Target, the plasmid mobilization relaxosome protein MobC from Megamonas: MKKKSPRLQLNIRLTPEQNELIKQKLEQTQISKTQLIIDSINNNPIYIIPNLEQTISQIKYLGNKVNELSNKIETKDENTEKLLQEIQQGCDEFWQLLKSLKQEKQKQV

Starting minibinder, 89 residues: NNDYFVLSKEEIEEIIEFIDKVLDKSEKLISSSSKDLLGEEFFEEFLKLLAVGKPLALIVSDKKKKKRLLEKIEKAYEKFKEFKEEFEE

Structure prediction before any mutation:
Amino acid sequence: MKKKSPRLQLNIRLTPEQNELIKQKLEQTQISKTQLIIDSINNNPIYIIPNLEQTISQIKYLGNKVNELSNKIETKDENTEKLLQEIQQGCDEFWQLLKSLKQEKQKQV
Amino acid sequence: NNDYFVLSKEEIEEIIEFIDKVLDKSEKLISSSSKDLLGEEFFEEFLKLLAVGKPLALIVSDKKKKKRLLEKIEKAYEKFKEFKEEFEE
Repeated sequence: MKKKSPRLQLNIRLTPEQNELIKQKLEQTQISKTQLIIDSINNNPIYIIPNLEQTISQIKYLGNKVNELSNKIETKDENTEKLLQEIQQGCDEFWQLLKSLKQEKQKQV
Repeated sequence: NNDYFVLSKEEIEEIIEFIDKVLDKSEKLISSSSKDLLGEEFFEEFLKLLAVGKPLALIVSDKKKKKRLLEKIEKAYEKFKEFKEEFEE
């Protein structure tokens, strides 16, 4: 039995910037051009952060490791302590941002 | 893994800003501290953070910001690789 749908060609004109955006999206998602277009039409933009759960966990783990390092340092170098605190705070803020975005985006579905 | 996330331009820029801050402070820490103080685990986790940051930087629409951030990530990557190699001696 032969089941074959005809394939049609879609020709579009793009600026260099538009073409680069599409290439970046294809690299990030590893899907075909056809699938990218159809998904975009049906379901809104393709999402940018693959493995969001792993990303959130990695940021939290880095912050925890910075905190552990701060507790292990016996030297009272004020500059080193300040930098470690700022990195830990940055990781915590980043983790909170990602967690907030995850919760907010899940409610939109 | 198929976990994808729809982000606005503003949300992406917020994420990039936090990555940029962490990169800046981490680079200063490495430059001002001995490798024995930080330990190998810190650098392994930081390299994983860089691997997350690079795909995010590629979607930044401001070309100046994108280029600057990608250069920071690449420089940090090279510096952490050099430091990790010294640690393994």

The binder's first two helices lay against largely hydrophobic helical faces of the target, around Leu62, Leu69, Ile87 and Phe94. Its short N-terminal strand sat near target Ile49 and Lys105. Every structure and binding outcome described here was computed rather than measured. Each trial altered the best design so far, termed the template, and was compared with it.

## Trial 1

D3E, Y4F and E14P replaced an aspartate backbone-bonded to target Asn51, a tyrosine grazing Ile49 and a glutamate against Leu97. Scoring suggested essentially unchanged binding. Phe4 met target Ile48 and Pro50, but Glu3 lost the backbone bond, so gains and losses may have cancelled.

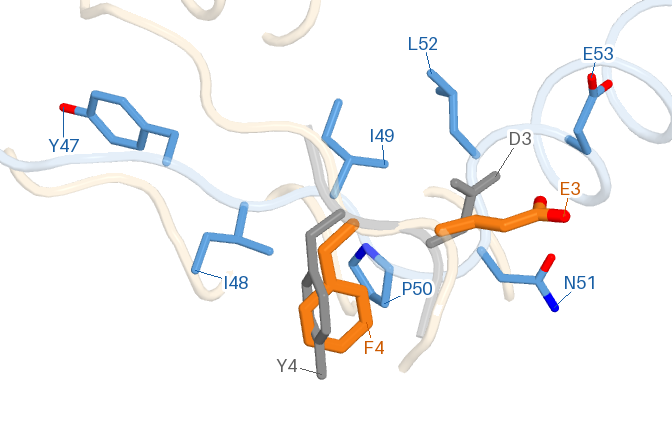
D3E and Y4F near target Tyr47 to Glu53, with old side chains gray, new ones orange and target residues blue. Throughout, dashed lines are the polar contacts of just the one model drawn; a bond that most other predictions lack is treated as absent in the text.

## Trial 2

V22Y, K25R, S26F and L29E altered helix 1 where it faced target Gly90, Glu86 and Ile87, and where binder Leu29 met Leu83 and Leu84. As a result, predicted affinity decreased. No reliable complex emerged, but burying a charge among leucines was plausibly costly.

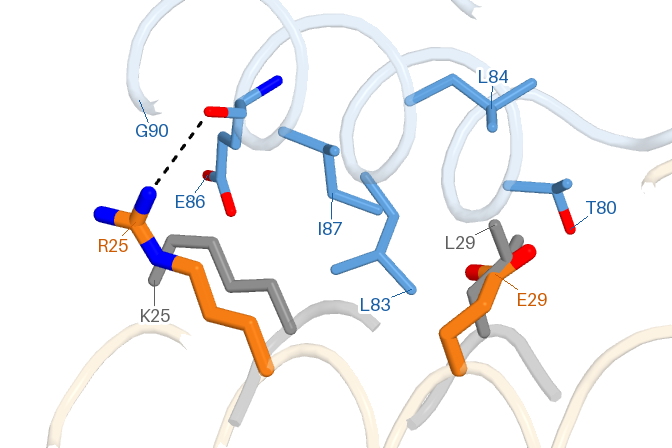
L29E and K25R beside target Leu83, Leu84, Glu86 and Ile87.

## Trial 3

L7Q, I15Y and E45L changed residues touching target Ile49, Phe94 and Lys65, respectively. Predicted binding, given these substitutions, dropped. The binder's placement was uncertain, though tyrosine may have fitted poorly where isoleucine had nestled among target Phe94, Leu98 and Leu101.

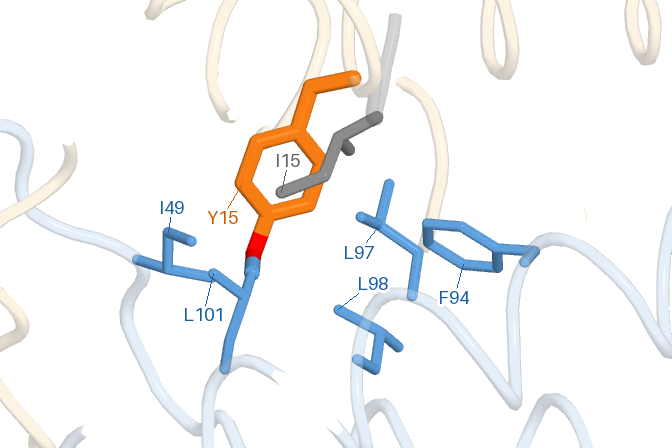
I15Y beside target Phe94, Leu97, Leu98 and Leu101.

## Trial 4

K25D and I59W replaced a lysine salt-bridged to target Glu86 and an isoleucine without a consistent partner. When they were modeled, complex stability appeared about the same, but the geometry was too uncertain to interpret.

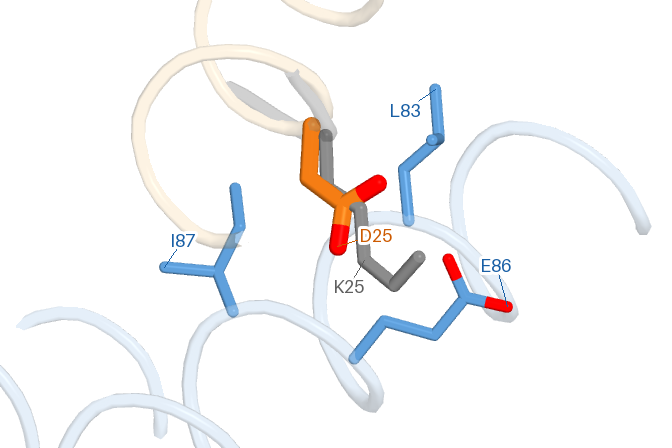
K25D beside target Leu83, Glu86 and Ile87.

## Trial 5

S8M and K25A removed a loop serine skimming target Lys105 and, again, the salt bridge to Glu86. The variant was predicted to bind about as well as the template. Ala25 still touched target Ile87, suggesting that the bridge was dispensable.

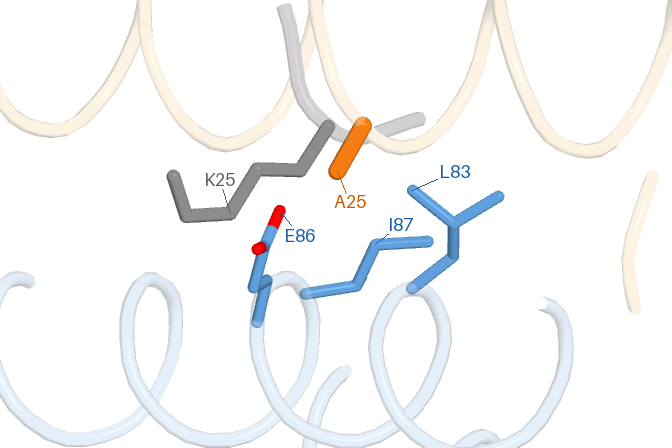
K25A beside target Leu83, Glu86 and Ile87.

## Trial 6

K25S and G53F changed that same lysine and a helix 2 glycine with no steady target contact. In this variant, the binder's predicted hold was stronger, and it became the template. Ser25 hydrogen-bonded to target Glu86, while Phe53 reached target Phe94, probably filling hydrophobic space that glycine had left empty. The binder's N-terminal backbone also shifted to pair with target Tyr47 and Ile49.

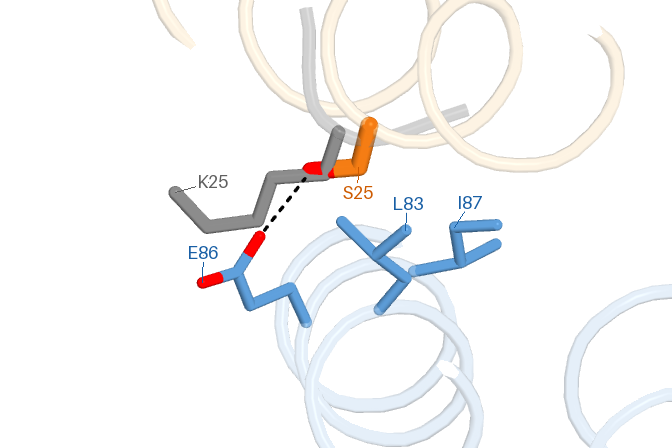
K25S beside target Leu83, Glu86 and Ile87.

## Trial 7

S25K, F46M and F53G restored the original residues opposite target Glu86 and Phe94 and replaced a phenylalanine on Leu62. Scoring suggested poorer binding. No dependable structure resulted, but losing two aromatic rings could have weakened the hydrophobic interface.

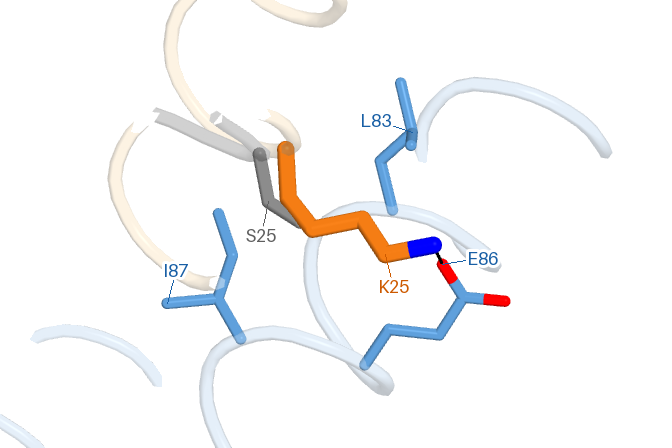
S25K beside target Leu83, Glu86 and Ile87.

## Trial 8

K21T and V52L replaced a lysine paired with target Glu93 and a valine against Thr55. Predicted affinity held. The longer Leu52 additionally reached target Gln58, perhaps offsetting the salt bridge that Thr21 could not form.

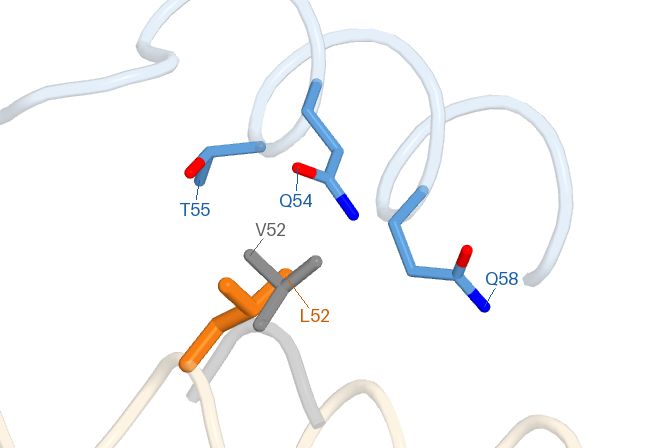
V52L beside target Gln54, Thr55 and Gln58.

## Trial 9

F42L and S61K changed a phenylalanine on target Val66 and a loop serine just reaching Tyr47. Predicted binding rose, and both substitutions were carried forward. Leu42 settled against target Leu69, and Lys61 lay along Pro45 and Tyr47. Lysine's long aliphatic stem may have covered surface that serine could not.

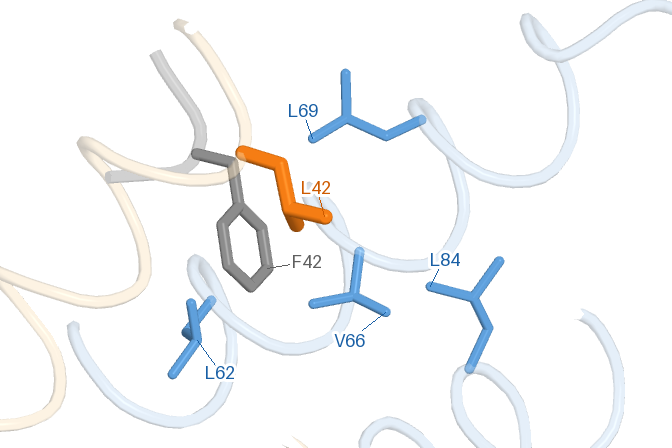
F42L among target Leu62, Val66, Leu69 and Leu84.

## Trial 10

D3N, L29T and L42V altered an aspartate bonded to target Ile49 and Lys105, a leucine spanning Thr80, Leu83 and Leu84, and the leucine on Leu69. When they were modeled, the complex was greatly destabilized. Asn3 lost the salt bridge and moved its backbone bond to target Asn51, Thr29 kept only Leu84, and binder Leu37 left Ile73. Shifted pairing and thinner hydrophobic cover could both have contributed.

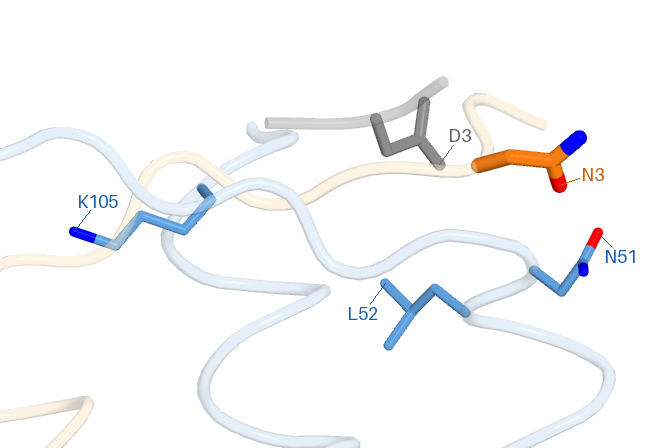
D3N near target Asn51, Leu52 and Lys105.

## Trial 11

S26D and L42I replaced a serine at the edge of target Ile87 and the leucine on Leu69. The variant behaved as a compromised binder in the predictions. Ile42 retained target Leu69, but binder Leu37 again lost Ile73, hinting that β-branching at position 42 disturbed its neighbors. Asp26 also pressed a charge against hydrophobic target Ile87.

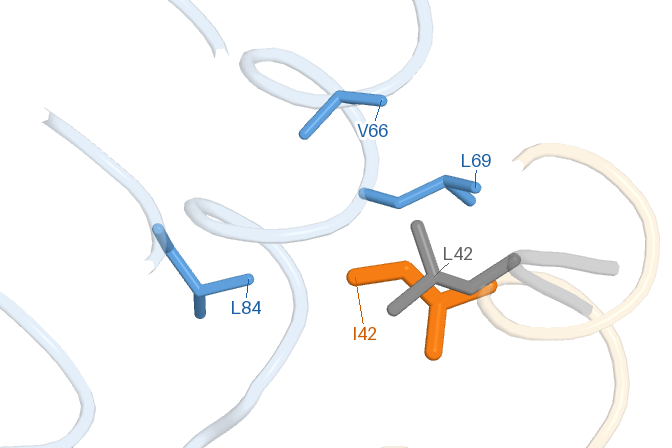
L42I among target Val66, Leu69 and Leu84.

## Trial 12

E41R and E45A removed two glutamates touching target Lys65, the first through a salt bridge. The binder's modeled hold was weaker. Arg41 scarcely met that lysine, and Ala45 kept only target Tyr61 and Leu62. Turning an acidic patch basic beside a lysine was a likely cause.

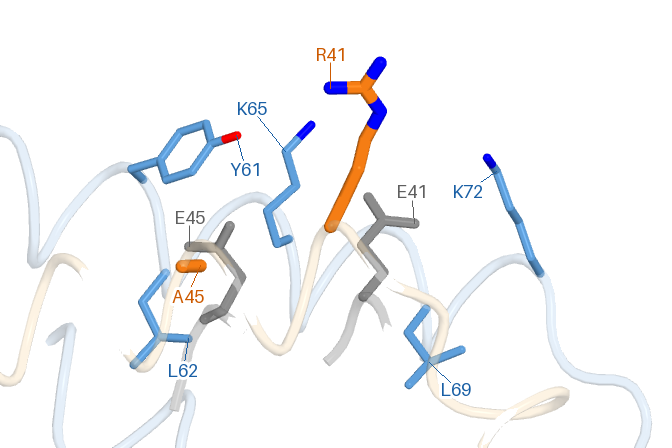
E45A and E41R near target Tyr61, Leu62, Lys65, Leu69 and Lys72.

## Trial 13

D3E, V6N and V22I changed the aspartate bonded to target Ile49 and Lys105, a valine on Asn44 and a valine on Gly90. Scoring suggested better binding, and this design became the template. Glu3 kept the backbone bond without the salt bridge, and Asn6 made only glancing contacts. Ile22 extended to target Cys91 and Phe94, making its extra methylene a plausible but unproven source of the gain.

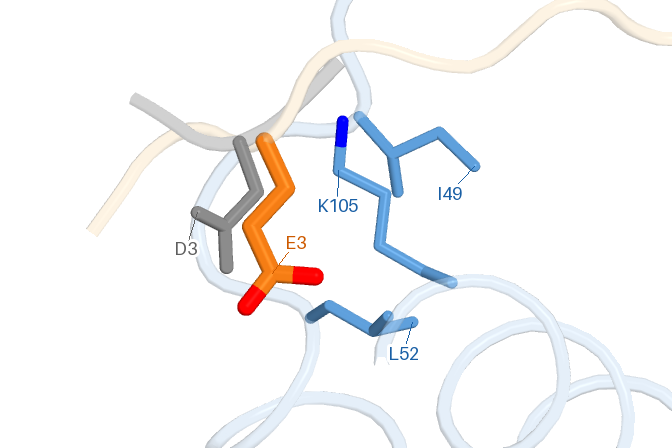
D3E near target Ile49, Leu52 and Lys105.

## Trial 14

E3N, I15A, S25L and K48R altered residues contacting target Ile49, Phe94, Glu86 and Gln58, respectively. As a result, predicted affinity decreased sharply. The complex could not be modeled reliably, though alanine would offer target Phe94 less surface and leucine could not replace serine's hydrogen bond.

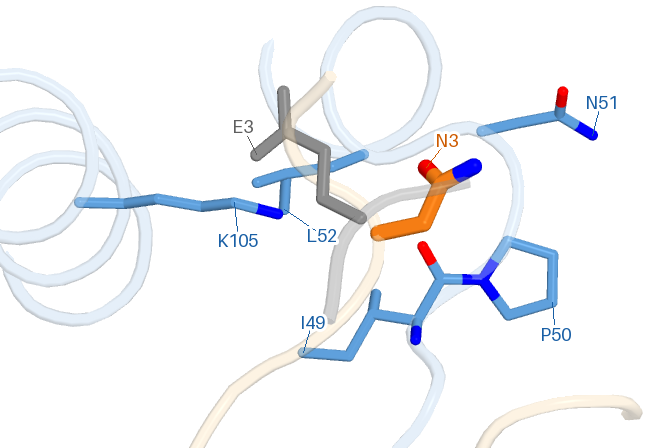
E3N near target Ile49 to Leu52 and Lys105.

## Trial 15

I12M, F18G and S34K replaced an isoleucine on target Tyr47, a phenylalanine across Glu93, Phe94 and Leu97, and a serine with no regular partner. Predicted binding stayed level. Met12 kept target Tyr47, whereas Gly18 gave up nearly all contact. Binder Glu11 and Glu14 closed onto target Leu101 and Leu97, possibly compensating for the ring.

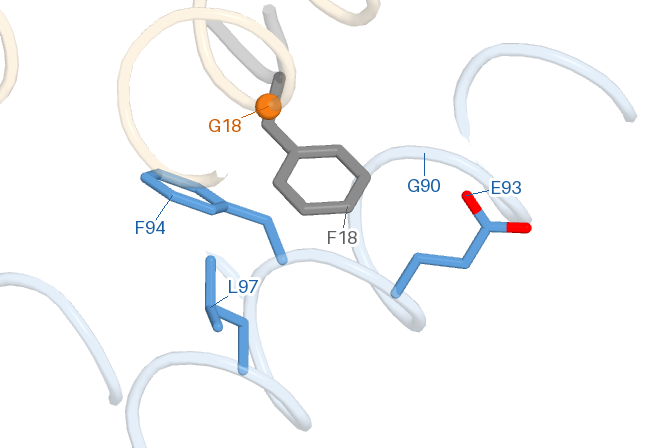
F18G opposite target Gly90, Glu93, Phe94 and Leu97.

## Trial 16

E40K, E41Y and L58E changed the glutamate bridged to target Lys65 and two residues without stable target contacts. When they were modeled, complex stability was largely unaffected. Tyr41 rested on target Leu69 and Lys72, apparently trading an ion pair for nonpolar contact of similar value.

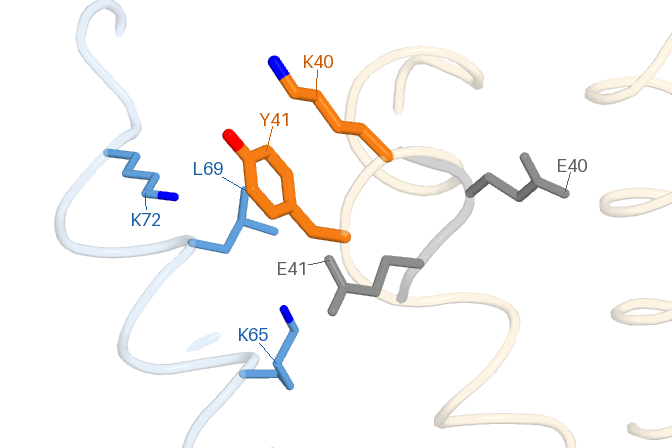
E41Y and E40K near target Lys65, Leu69 and Lys72.

## Trial 17

E14D, S26T and K61A replaced residues brushing target Leu97 and Ile87, and the lysine along Pro45 and Tyr47. The variant was predicted to be a poorer binder. Ala61 only skimmed target Tyr47, consistent with a need for length there. Thr26 touched target Ile87 while binder Leu29 lost it, another possible cost.

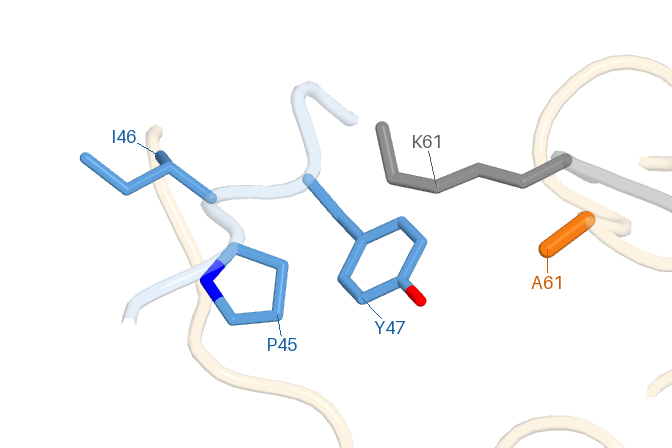
K61A beside target Pro45, Ile46 and Tyr47.

## Trial 18

F5Y, F18G, D36N and E41Y changed a phenylalanine among target Ile49, Leu52, Leu101 and Lys105, the ring on Phe94, an aspartate with no steady partner and the glutamate on Lys65. The binder's predicted hold was stronger, and all four were kept. Tyr5 added target Lys102 and Gln106, and binder Asn2 and Tyr4 gained backbone hydrogen bonds with target Gln106 and Lys107. Because F18G and E41Y had each appeared in neutral trials, F5Y was the likeliest contributor, although it was never tested alone.

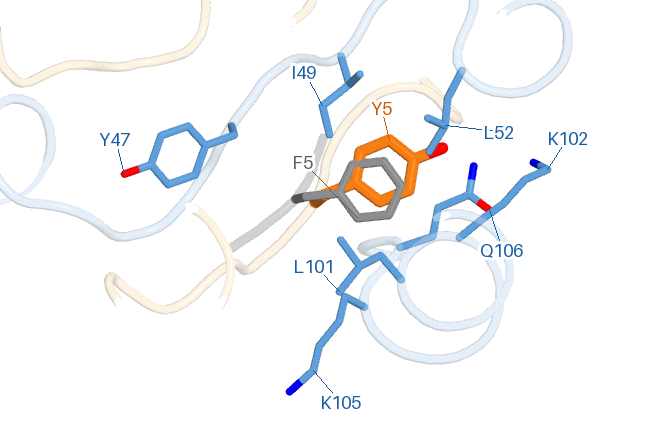
F5Y among target Tyr47, Ile49, Leu52, Leu101, Lys102, Lys105 and Gln106.

## Final design

The design from trial 18 was the best overall, with a confidently modeled interface and far better predicted binding than the start.

Final sequence: NNEYYNLSKEEIEEIIEGIDKILDSSEKLISSSSKNLLGEYLFEEFLKLLAVFKPLALIVKDKKKKKRLLEKIEKAYEKFKEFKEEFEE

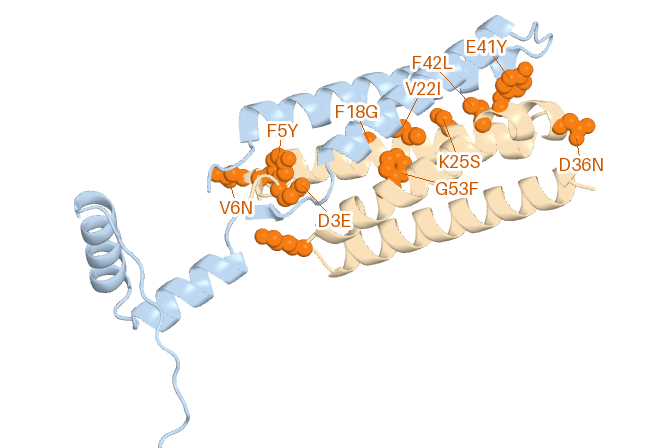
The final complex, with the target pale blue, the binder pale orange and side chains that differ from the start as orange spheres.

The predictions favored a binder strand whose backbone paired with target Pro45, Tyr47 and Ile49 on one side and Lys105 and Lys107 on the other. The best designs had an acidic residue at binder position 3, an aromatic ring at 5 beside target Leu101, and a long side chain at 61 over Tyr47.

Along the helices, they favored hydrophobic cover of target Phe94 by binder Ile15, Ile22 and Phe53, with leucines at 29 and 42 against target Leu83 and Leu69. Small residues suited positions 25 and 26 beside target Glu86 and Ile87, and binder Glu45 suited target Lys65. The ring at binder position 18 and the salt bridges from 25 and 41 appeared expendable.

The predictions disfavored designs carrying asparagine at binder position 3, tyrosine or alanine at 15, replacements for Ser26, polar residues at 29, β-branched residues at 42, or arginine at 41 with loss of Glu45. Because substitutions were always tested in groups, each of these preferences remained an inference.